The target is a bacterial DUF3168 domain-containing protein.

Target sequence: MIGKVIYGRLSAEPTVIAIVGQKIYPDLTPQDVQYPFCVYTIVNSLPVDYKDGQSNLEEVQFQIDCYTQNYDTTQELANNIRNSLDRFVGSVNGVEVQTIKYMSSDSQVYNPTLNVYWMSIDFMARMKR

Starting nanobody, numbered sequentially along the chain: QVQLQESGGGLVMTGGSLRLSCAVSGRTYRIANIAWFRQAPGKEREFVSGMIWNIGSSYSADSVKDRFTISRDKTKNTVYLQMNSLKPEDTAVYYCAANGRSLYIDLVDENDYDYWGQGTQVTVSS

Folding the sequences together gives this model.
């Protein structure tokens, strides 16, 4: 469910698609995908229950990984993803989002053997089912 | 914390095949690279084949690249090393290793790996 929100927001964001186009993938990339691209992963999903009643809310932890072959491009992509998702409230592809919060980013990593820069961004979403 | 457990080693004849498995547990979403290393008696440990865990981009040492294939199944949290056309020179203890750091990480540099399995023996006889 949150995947529809992640893809819908990022694929409609001009600053993101200018870098990766439509290369925004859940969990795994297709074979032979060329940089740059993004991968998003759902880390945890828990229902939210209140003492004063039931809710249809869920808290979802997810991670977005940016892979490019340039340090500045990776940083720019990560910042653009953060700006697109942080504090978002609304409905995307039929999914109601109460909020998305930026949680943290890891320092950018360089893999010299594969010549790729990687940055990981963590979010928490609260959403209705 | 990441834990690694190798299996699949054993004795095989020259020209034969083995598939090694590495079961990965713990905080697997934090893994950057996962790789196979090997150490023959009296020699230094060397890189065999490795990959970026999340996306599957891989690299194999020149000595094995046409015979060994690394793969993964993220739903089972398992990495495989398919070893074909085995030679006596491939005799070694094979180690699965992973790193989860957000620092500069070289796929082939063993010093960049924080988590190691106990190893599995592969012996190739004539």
């Amino acid at each position: 469910m949150i995947g529809k929100v992640i893809y819908g927001r990022l694929s409609a964001e001009p600053t993101v698609i200018a870098i990766v186009g439509q290369k925004i993938y859940p969990d795994l990339t297709p074979q032979d995908v060329q940089y740059p691209f993004c991968v998003y992963t759902i880390v945890n999903s828990l229902p939210v229950d209140y003492k004063d009643g039931q809710s249809n809310l869920e808290e979802v932890q997810f991670q977005i990984d940016c892979y490019t072959q340039n340090y500045d491009t990776t940083q720019e992509l990560a910042n653009n993803i953060r700006n697109s998702l942080d504090r978002f409230v609304g409905s995307v592809n039929g999914v109601e989002v109460q909020t998305i919060k930026y949680m943290s980013s890891d320092s950018q990593v360089y893999n010299p053997t594969l010549n790729v820069y990687w940055m990981s961004i963590d979010f928490m979403a609260r959403m209705k089912r | 914390q990441v834990q690694l457990q190798e299996s699949g080693g054993g004795l095989v004849m020259t020209g034969g095949s083995l598939r090694l498995s590495c079961a990965v547990s713990g905080r697997t979403y934090r893994i950057a690279n996962i790789a196979w290393f090997r150490q023959a008696p009296g020699k230094e440990r060397e890189f065999v084949s490795g990959m970026i865990w999340n996306i599957g981009s891989s690299y194999s040492a020149d000595s094995v690249k046409d015979r060994f294939t690394i793969s993964r199944d993220k739903t089972k949290n398992t990495v495989y090393l398919q070893m074909n056309s085995l030679k006596p020179e491939d005799t070694a203890v094979y180690y699965c290793a992973a790193n989860g750091r957000s620092l500069y990480i070289d796929l082939v540099d063993e010093n960049d790996y924080d988590y190691w399995g106990q190893g599995t023996q592969v012996t190739v006889s004539s």

All structures and outcomes here come from a prediction model, not from measurement, and real binding may differ.

The first variant changes binder asparagine 54 to lysine in CDR2 and leucine 103 to glycine in CDR3. Asn54 hydrogen-bonds to target Asp65, while Leu103 only grazes target Val109. The variant outperforms the starting design in silico and becomes the template. Lys54 forms a salt bridge with target Asp65 and hydrogen-bonds to target Thr41 and Gln63, whereas Gly103 makes no stable contact. A long, positive side chain probably suits this polar, acidic patch, although the two edits are not tested separately.

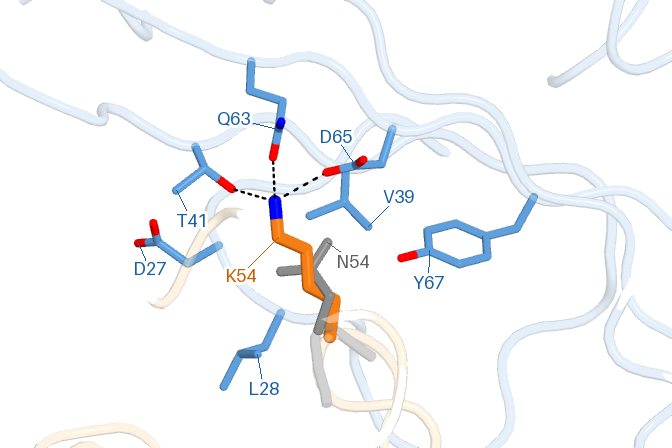
Asparagine 54 to lysine near target Thr41, Gln63 and Asp65, with the old side chain gray, the new one orange and target residues blue. These views use one predicted model apiece and draw its polar contacts as dashes; the text follows the consensus of the predictions, so the two can differ.

The next variant changes isoleucine 52 to proline in CDR2, and tyrosine 104 to valine and isoleucine 105 to alanine in CDR3. Ile52 rests on target Leu114, Tyr104 on target Tyr110, and Ile105 on target Val109 and Trp118. This variant is predicted to bind much more tightly and replaces the template. Pro52 keeps the Leu114 contact, Val104 lies against target Pro112, and Ala105 makes a backbone hydrogen bond with target Tyr110. Binder Gly56 also gains backbone bonding to target Thr29. Smaller side chains may let both loops settle closer, but no single edit can be credited.

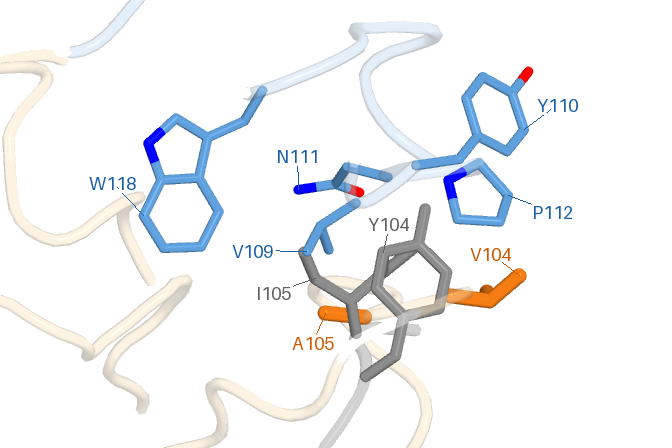
Isoleucine 105 to alanine and tyrosine 104 to valine, with target Val109, Tyr110, Pro112 and Trp118.

Arginine 101 to lysine is paired with glycine 103 to proline, both in CDR3. Arg101 scarcely reaches target Val109, and Gly103 now bonds backbone to backbone with target Tyr110. The variant scores level with the template, which is retained. Pro103 preserves the backbone bond, and Lys101 adds a salt bridge to target Asp106, a hydrogen bond to target Ser120 and packing on target Val109 and Trp118. The contacts do not explain why these additions bring no gain.

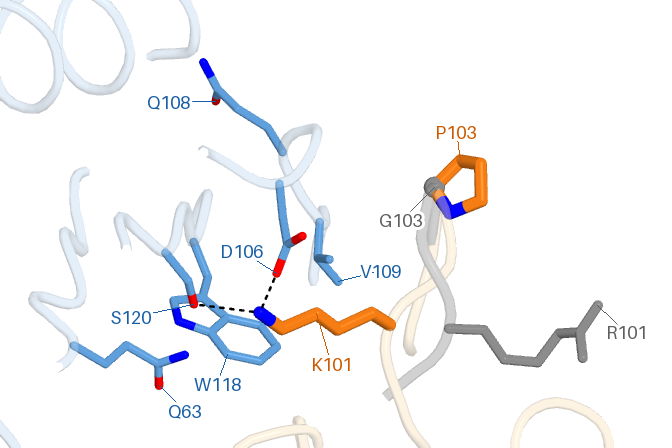
Arginine 101 to lysine and glycine 103 to proline, with target Asp106, Val109, Trp118 and Ser120.

Another variant combines asparagine 33 to glutamate in CDR1, tyrosine 59 to tryptophan in CDR2 and valine 104 to glutamate. Asn33 hydrogen-bonds to target Asn111, Tyr59 leans on target Leu114, and Val104 on target Pro112. By the model, the variant is less likely to bind. Glu33 keeps its bond and Trp59 shifts to target Thr113, but Glu104 has no lasting contact, and binder Gly103 loses its backbone bond. A carboxylate is probably a poor partner for the nonpolar proline ring.

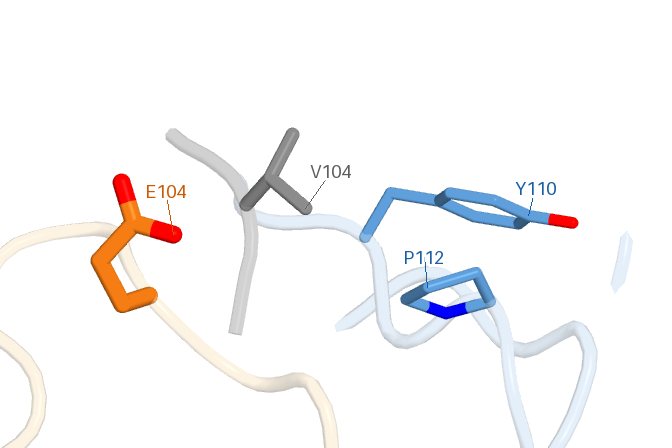
Valine 104 to glutamate, with target Tyr110 and Pro112.

Isoleucine 55 to threonine in CDR2 comes with aspartate 106 to glutamate in CDR3. Ile55 sits against target Tyr35, Phe37 and Tyr67, while binder Asp106 touches target Pro112 and hydrogen-bonds to target Thr113. The pair is expected to reduce affinity sharply. Glu106 keeps both contacts, but Thr55 no longer reaches Tyr35, and binder Ser57 and Leu107 lose hydrogen bonds. The smaller, more polar threonine likely fills the aromatic cluster less well.

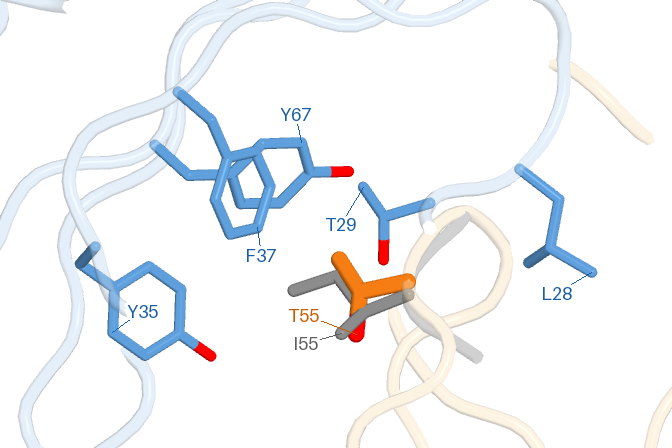
Isoleucine 55 to threonine, with target Tyr35, Phe37 and Tyr67.

Lysine 54 to valine is tested with alanine 105 to phenylalanine. Lys54 bonds to target Asp65 and Gln63, and Ala105 to the backbone of target Tyr110. The variant scores far below the template. Val54 packs against target Val39 and Tyr67 but cannot supply the salt bridge or the Gln63 bond. Phe105 adds contact with target Val109, while binder Asn33 and Leu107 lose their bonds to target Asn111. Both the missing charge and the added bulk may contribute.

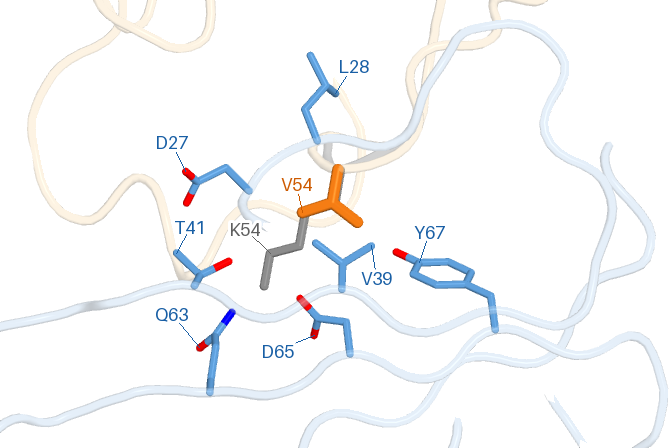
Lysine 54 to valine, with target Val39, Gln63, Asp65 and Tyr67.

The following variant carries isoleucine 55 to asparagine, arginine 101 to threonine and aspartate 106 to leucine. In the template these residues meet the target's aromatic cluster, its Val109 (marginally), and its Pro112 and Thr113, respectively. The variant underperforms severely in silico. The model cannot place it reliably on the target, so its contacts are unknown. A polar residue at 55 and the loss of a hydrogen-bonding side chain at 106 are plausible causes.

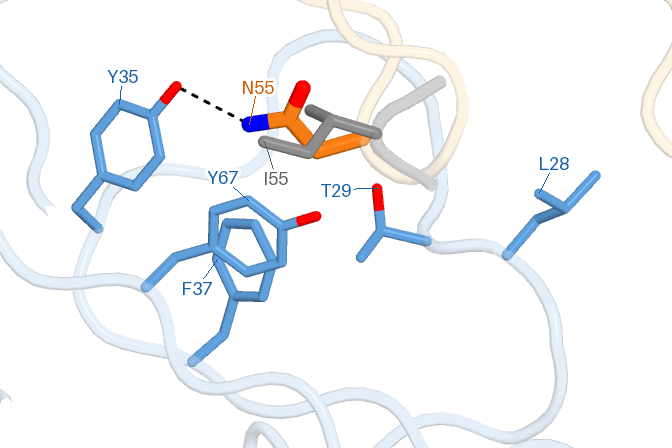
Isoleucine 55 to asparagine, with target Tyr35, Phe37 and Tyr67.

Proline 52 to isoleucine and lysine 54 to asparagine restore two starting residues, alongside arginine 101 to tyrosine. Pro52 touches target Leu114, Lys54 pairs with target Asp65, and Arg101 makes little contact. Binding is predicted to be much weaker. Ile52 still meets Leu114, and Tyr101 reaches target Asp106, Trp118 and Ser120. However, Asn54 only skims the surface, and binder Gly56 and Ser57 lose their bonds to target Thr29 and Asp32. This suggests that Lys54, perhaps helped by the rigid Pro52, holds CDR2 in place.

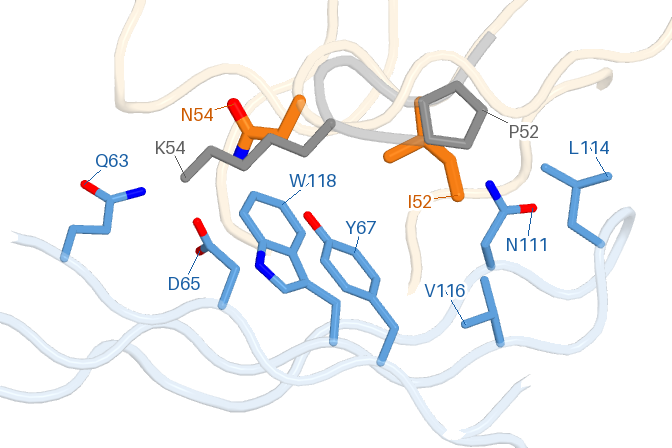
Lysine 54 to asparagine and proline 52 to isoleucine, with target Gln63, Asp65 and Leu114.

Arginine 101 to phenylalanine is combined with alanine 105 to leucine. Arg101 brushes target Val109, and Ala105 bonds to the backbone of target Tyr110. The variant scores below the template. Phe101 finds no consistent partner, while Leu105 keeps the backbone bond and adds packing on Val109. The contacts offer no clear reason for the decline.

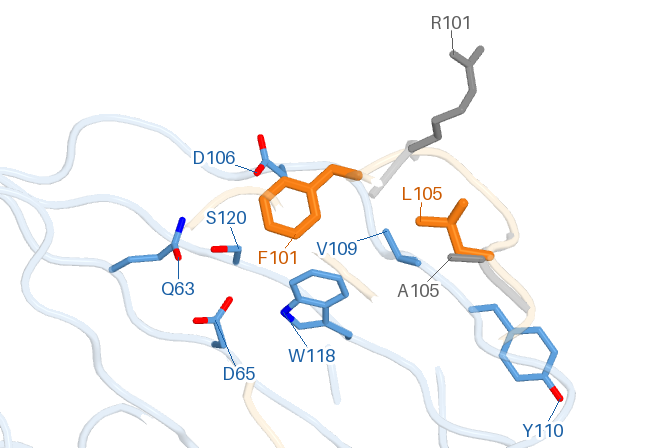
Alanine 105 to leucine and arginine 101 to phenylalanine, with target Asp106, Val109, Tyr110 and Trp118.

Serine 57 to proline in CDR2 accompanies glycine 103 to tyrosine and alanine 105 to isoleucine. Ser57 hydrogen-bonds to the backbone of target Asp32, and the other two bond to that of target Tyr110. These edits are expected to reduce affinity. The Tyr110 bonds persist, Ile105 touches target Val109, and Pro57 lies against target Gln31 and Val33. Proline cannot donate the bond to Asp32, and binder Gly56 loses its backbone-to-backbone link with target Thr29, so CDR2 may be less well anchored.

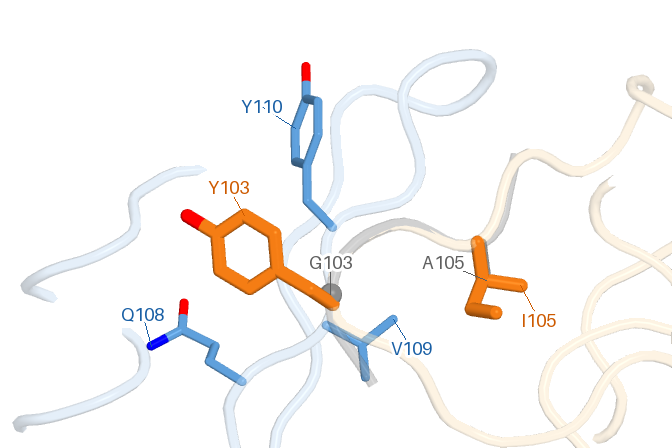
Alanine 105 to isoleucine and glycine 103 to tyrosine, with target Gln108, Val109 and Tyr110.

A further variant changes tyrosine 29 to tryptophan in CDR1, arginine 101 to aspartate and aspartate 106 to leucine. Tyr29 rests on target Val43, Arg101 grazes target Val109, and binder Asp106 bonds to target Thr113. The model rates it far less likely to bind. Trp29 extends to target Gln63, Asp101 has no stable partner, and Leu106 keeps packing on target Pro112 but loses the Thr113 bond. That loss may matter, as may placing a negative charge near target Asp106.

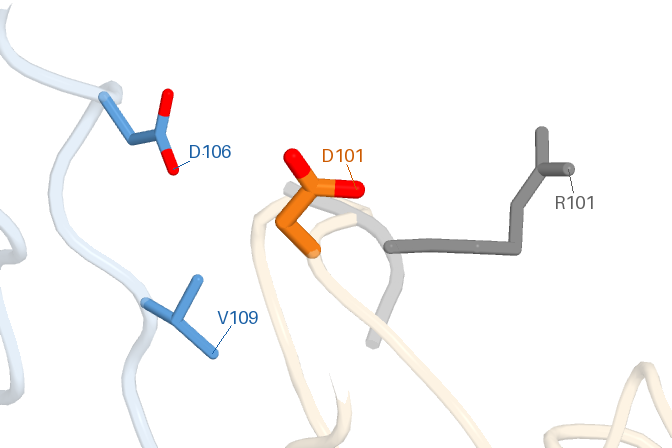
Arginine 101 to aspartate, with target Asp106 and Val109.

Serine 57 to proline and alanine 105 to leucine are next tested together. The original residues bond to the backbones of target Asp32 and Tyr110, respectively. The variant underperforms the template in silico. Pro57 again trades its hydrogen bond for packing on target Gln31 and Val33, and Leu105 touches target Val109. Binder Gly56 again loses its backbone link to target Thr29, and binder Leu107 leaves target Leu114. The new packing apparently does not make up for these losses.

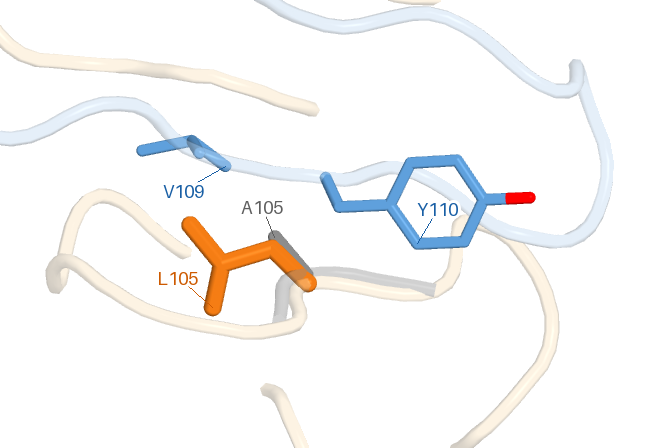
Alanine 105 to leucine, with target Val109 and Tyr110.

Glycine 56 to alanine and serine 57 to asparagine in CDR2 are joined by serine 102 to lysine in CDR3. Gly56 bonds to target Thr29, Ser57 bonds to target Asp32, and Ser102 hardly touches target Val109. Predicted affinity is essentially unchanged, and the template stays. Ala56 gives up the backbone-to-backbone link but still bonds to Thr29 and packs on target Leu28 and Gln31. Asn57 keeps the Asp32 bond, and Lys102 remains peripheral. The edits are probably tolerated because most of the hydrogen bonding survives.

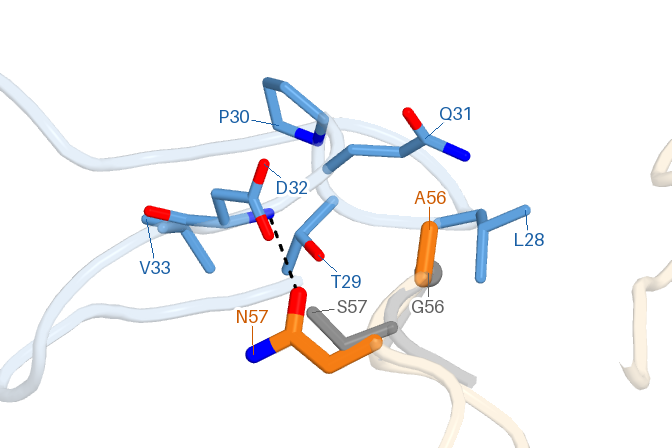
Glycine 56 to alanine and serine 57 to asparagine, with target Leu28, Thr29, Gln31 and Asp32.

Alanine 105 to glycine is paired with leucine 107 to tyrosine in CDR3. Ala105 bonds to target Tyr110, while Leu107 packs on target Thr113 and Leu114 and bonds through its backbone to target Asn111. The variant is predicted to bind more weakly. Gly105 loses the Tyr110 bond, and Tyr107 lies against Asn111 and Thr113 without the backbone bond or the Leu114 contact. Glycine's flexibility and tyrosine's bulk may each unsettle the loop.

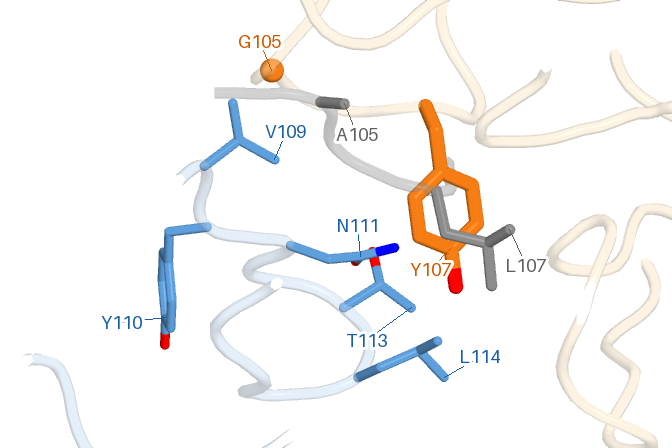
Leucine 107 to tyrosine and alanine 105 to glycine, with target Tyr110, Asn111, Thr113 and Leu114.

Serine 102 to glycine, valine 104 to isoleucine and leucine 107 to proline all fall in CDR3. Ser102 is peripheral, Val104 touches target Pro112, and Leu107 engages target Asn111, Thr113 and Leu114. The variant scores far below the template. Gly102 and Ile104 behave much like the residues they replace, but Pro107 loses the Asn111 bond and the Leu114 contact, and binder Asp106 no longer bonds to Thr113. Proline lacks a backbone NH and restricts the loop, making it the likeliest cause.

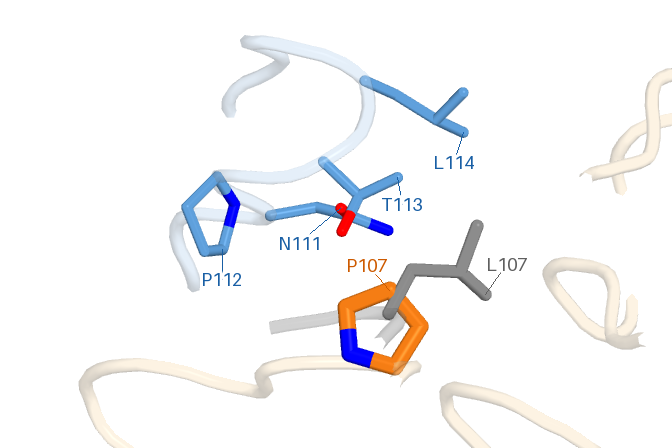
Leucine 107 to proline, with target Asn111, Pro112, Thr113 and Leu114.

Glycine 56 to leucine is combined with tyrosine 59 to leucine and alanine 105 to histidine. Gly56 bonds to target Thr29, Tyr59 rests on target Leu114, and Ala105 bonds to target Tyr110. The combination is expected to reduce affinity. Leu56 spreads over target Leu28, Pro30 and Gln31, and His105 reaches target Val109. Leu59, however, loses the Leu114 contact, and binder Ser57 loses its bond to target Asp32. Those losses may outweigh the added packing.

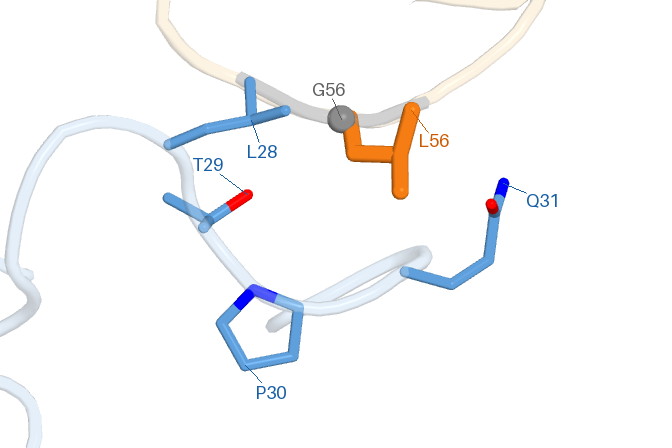
Glycine 56 to leucine, with target Leu28, Thr29, Pro30 and Gln31.

The best design overall is the second variant, which carries Pro52, Lys54, Gly103, Val104 and Ala105. Its interface is modelled with confidence, and it is predicted to bind much more tightly than the starting nanobody.

Final sequence: QVQLQESGGGLVMTGGSLRLSCAVSGRTYRIANIAWFRQAPGKEREFVSGMPWKIGSSYSADSVKDRFTISRDKTKNTVYLQMNSLKPEDTAVYYCAANGRSGVADLVDENDYDYWGQGTQVTVSS

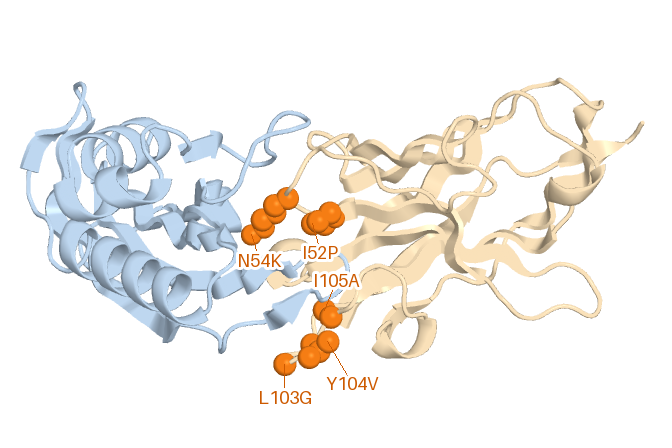
The final complex, with the target pale blue, the binder pale orange and side chains that differ from the start as orange spheres.

Because every variant combines edits, preferences at single positions remain inferences. In CDR2, the predictions favor a long, positive side chain at binder position 54 for target Asp65 and Gln63, and hydrophobic isoleucine at 55 for target Tyr35, Phe37 and Tyr67. Around these, they favor proline at 52, a small residue at 56, a hydrogen-bond donor at 57 and tyrosine at 59.

In CDR3, they favor close backbone pairing with target Tyr110, with compact, nonpolar valine at 104 and alanine at 105. Aspartate at 106 and leucine at 107 suit the target stretch from Asn111 to Leu114. The unchanged binder residues Tyr29, Arg30 and Ala32 add contacts with target Val43, Asp106 and Trp118, respectively.

The predictions argue against uncharged residues at 54, polar residues at 55, proline at 57 or 107, acidic residues at 101 or 104, leucine at 106, and either glycine or bulky side chains at 105. Extra packing is generally not favored when it costs the hydrogen bonds that seat the two loops.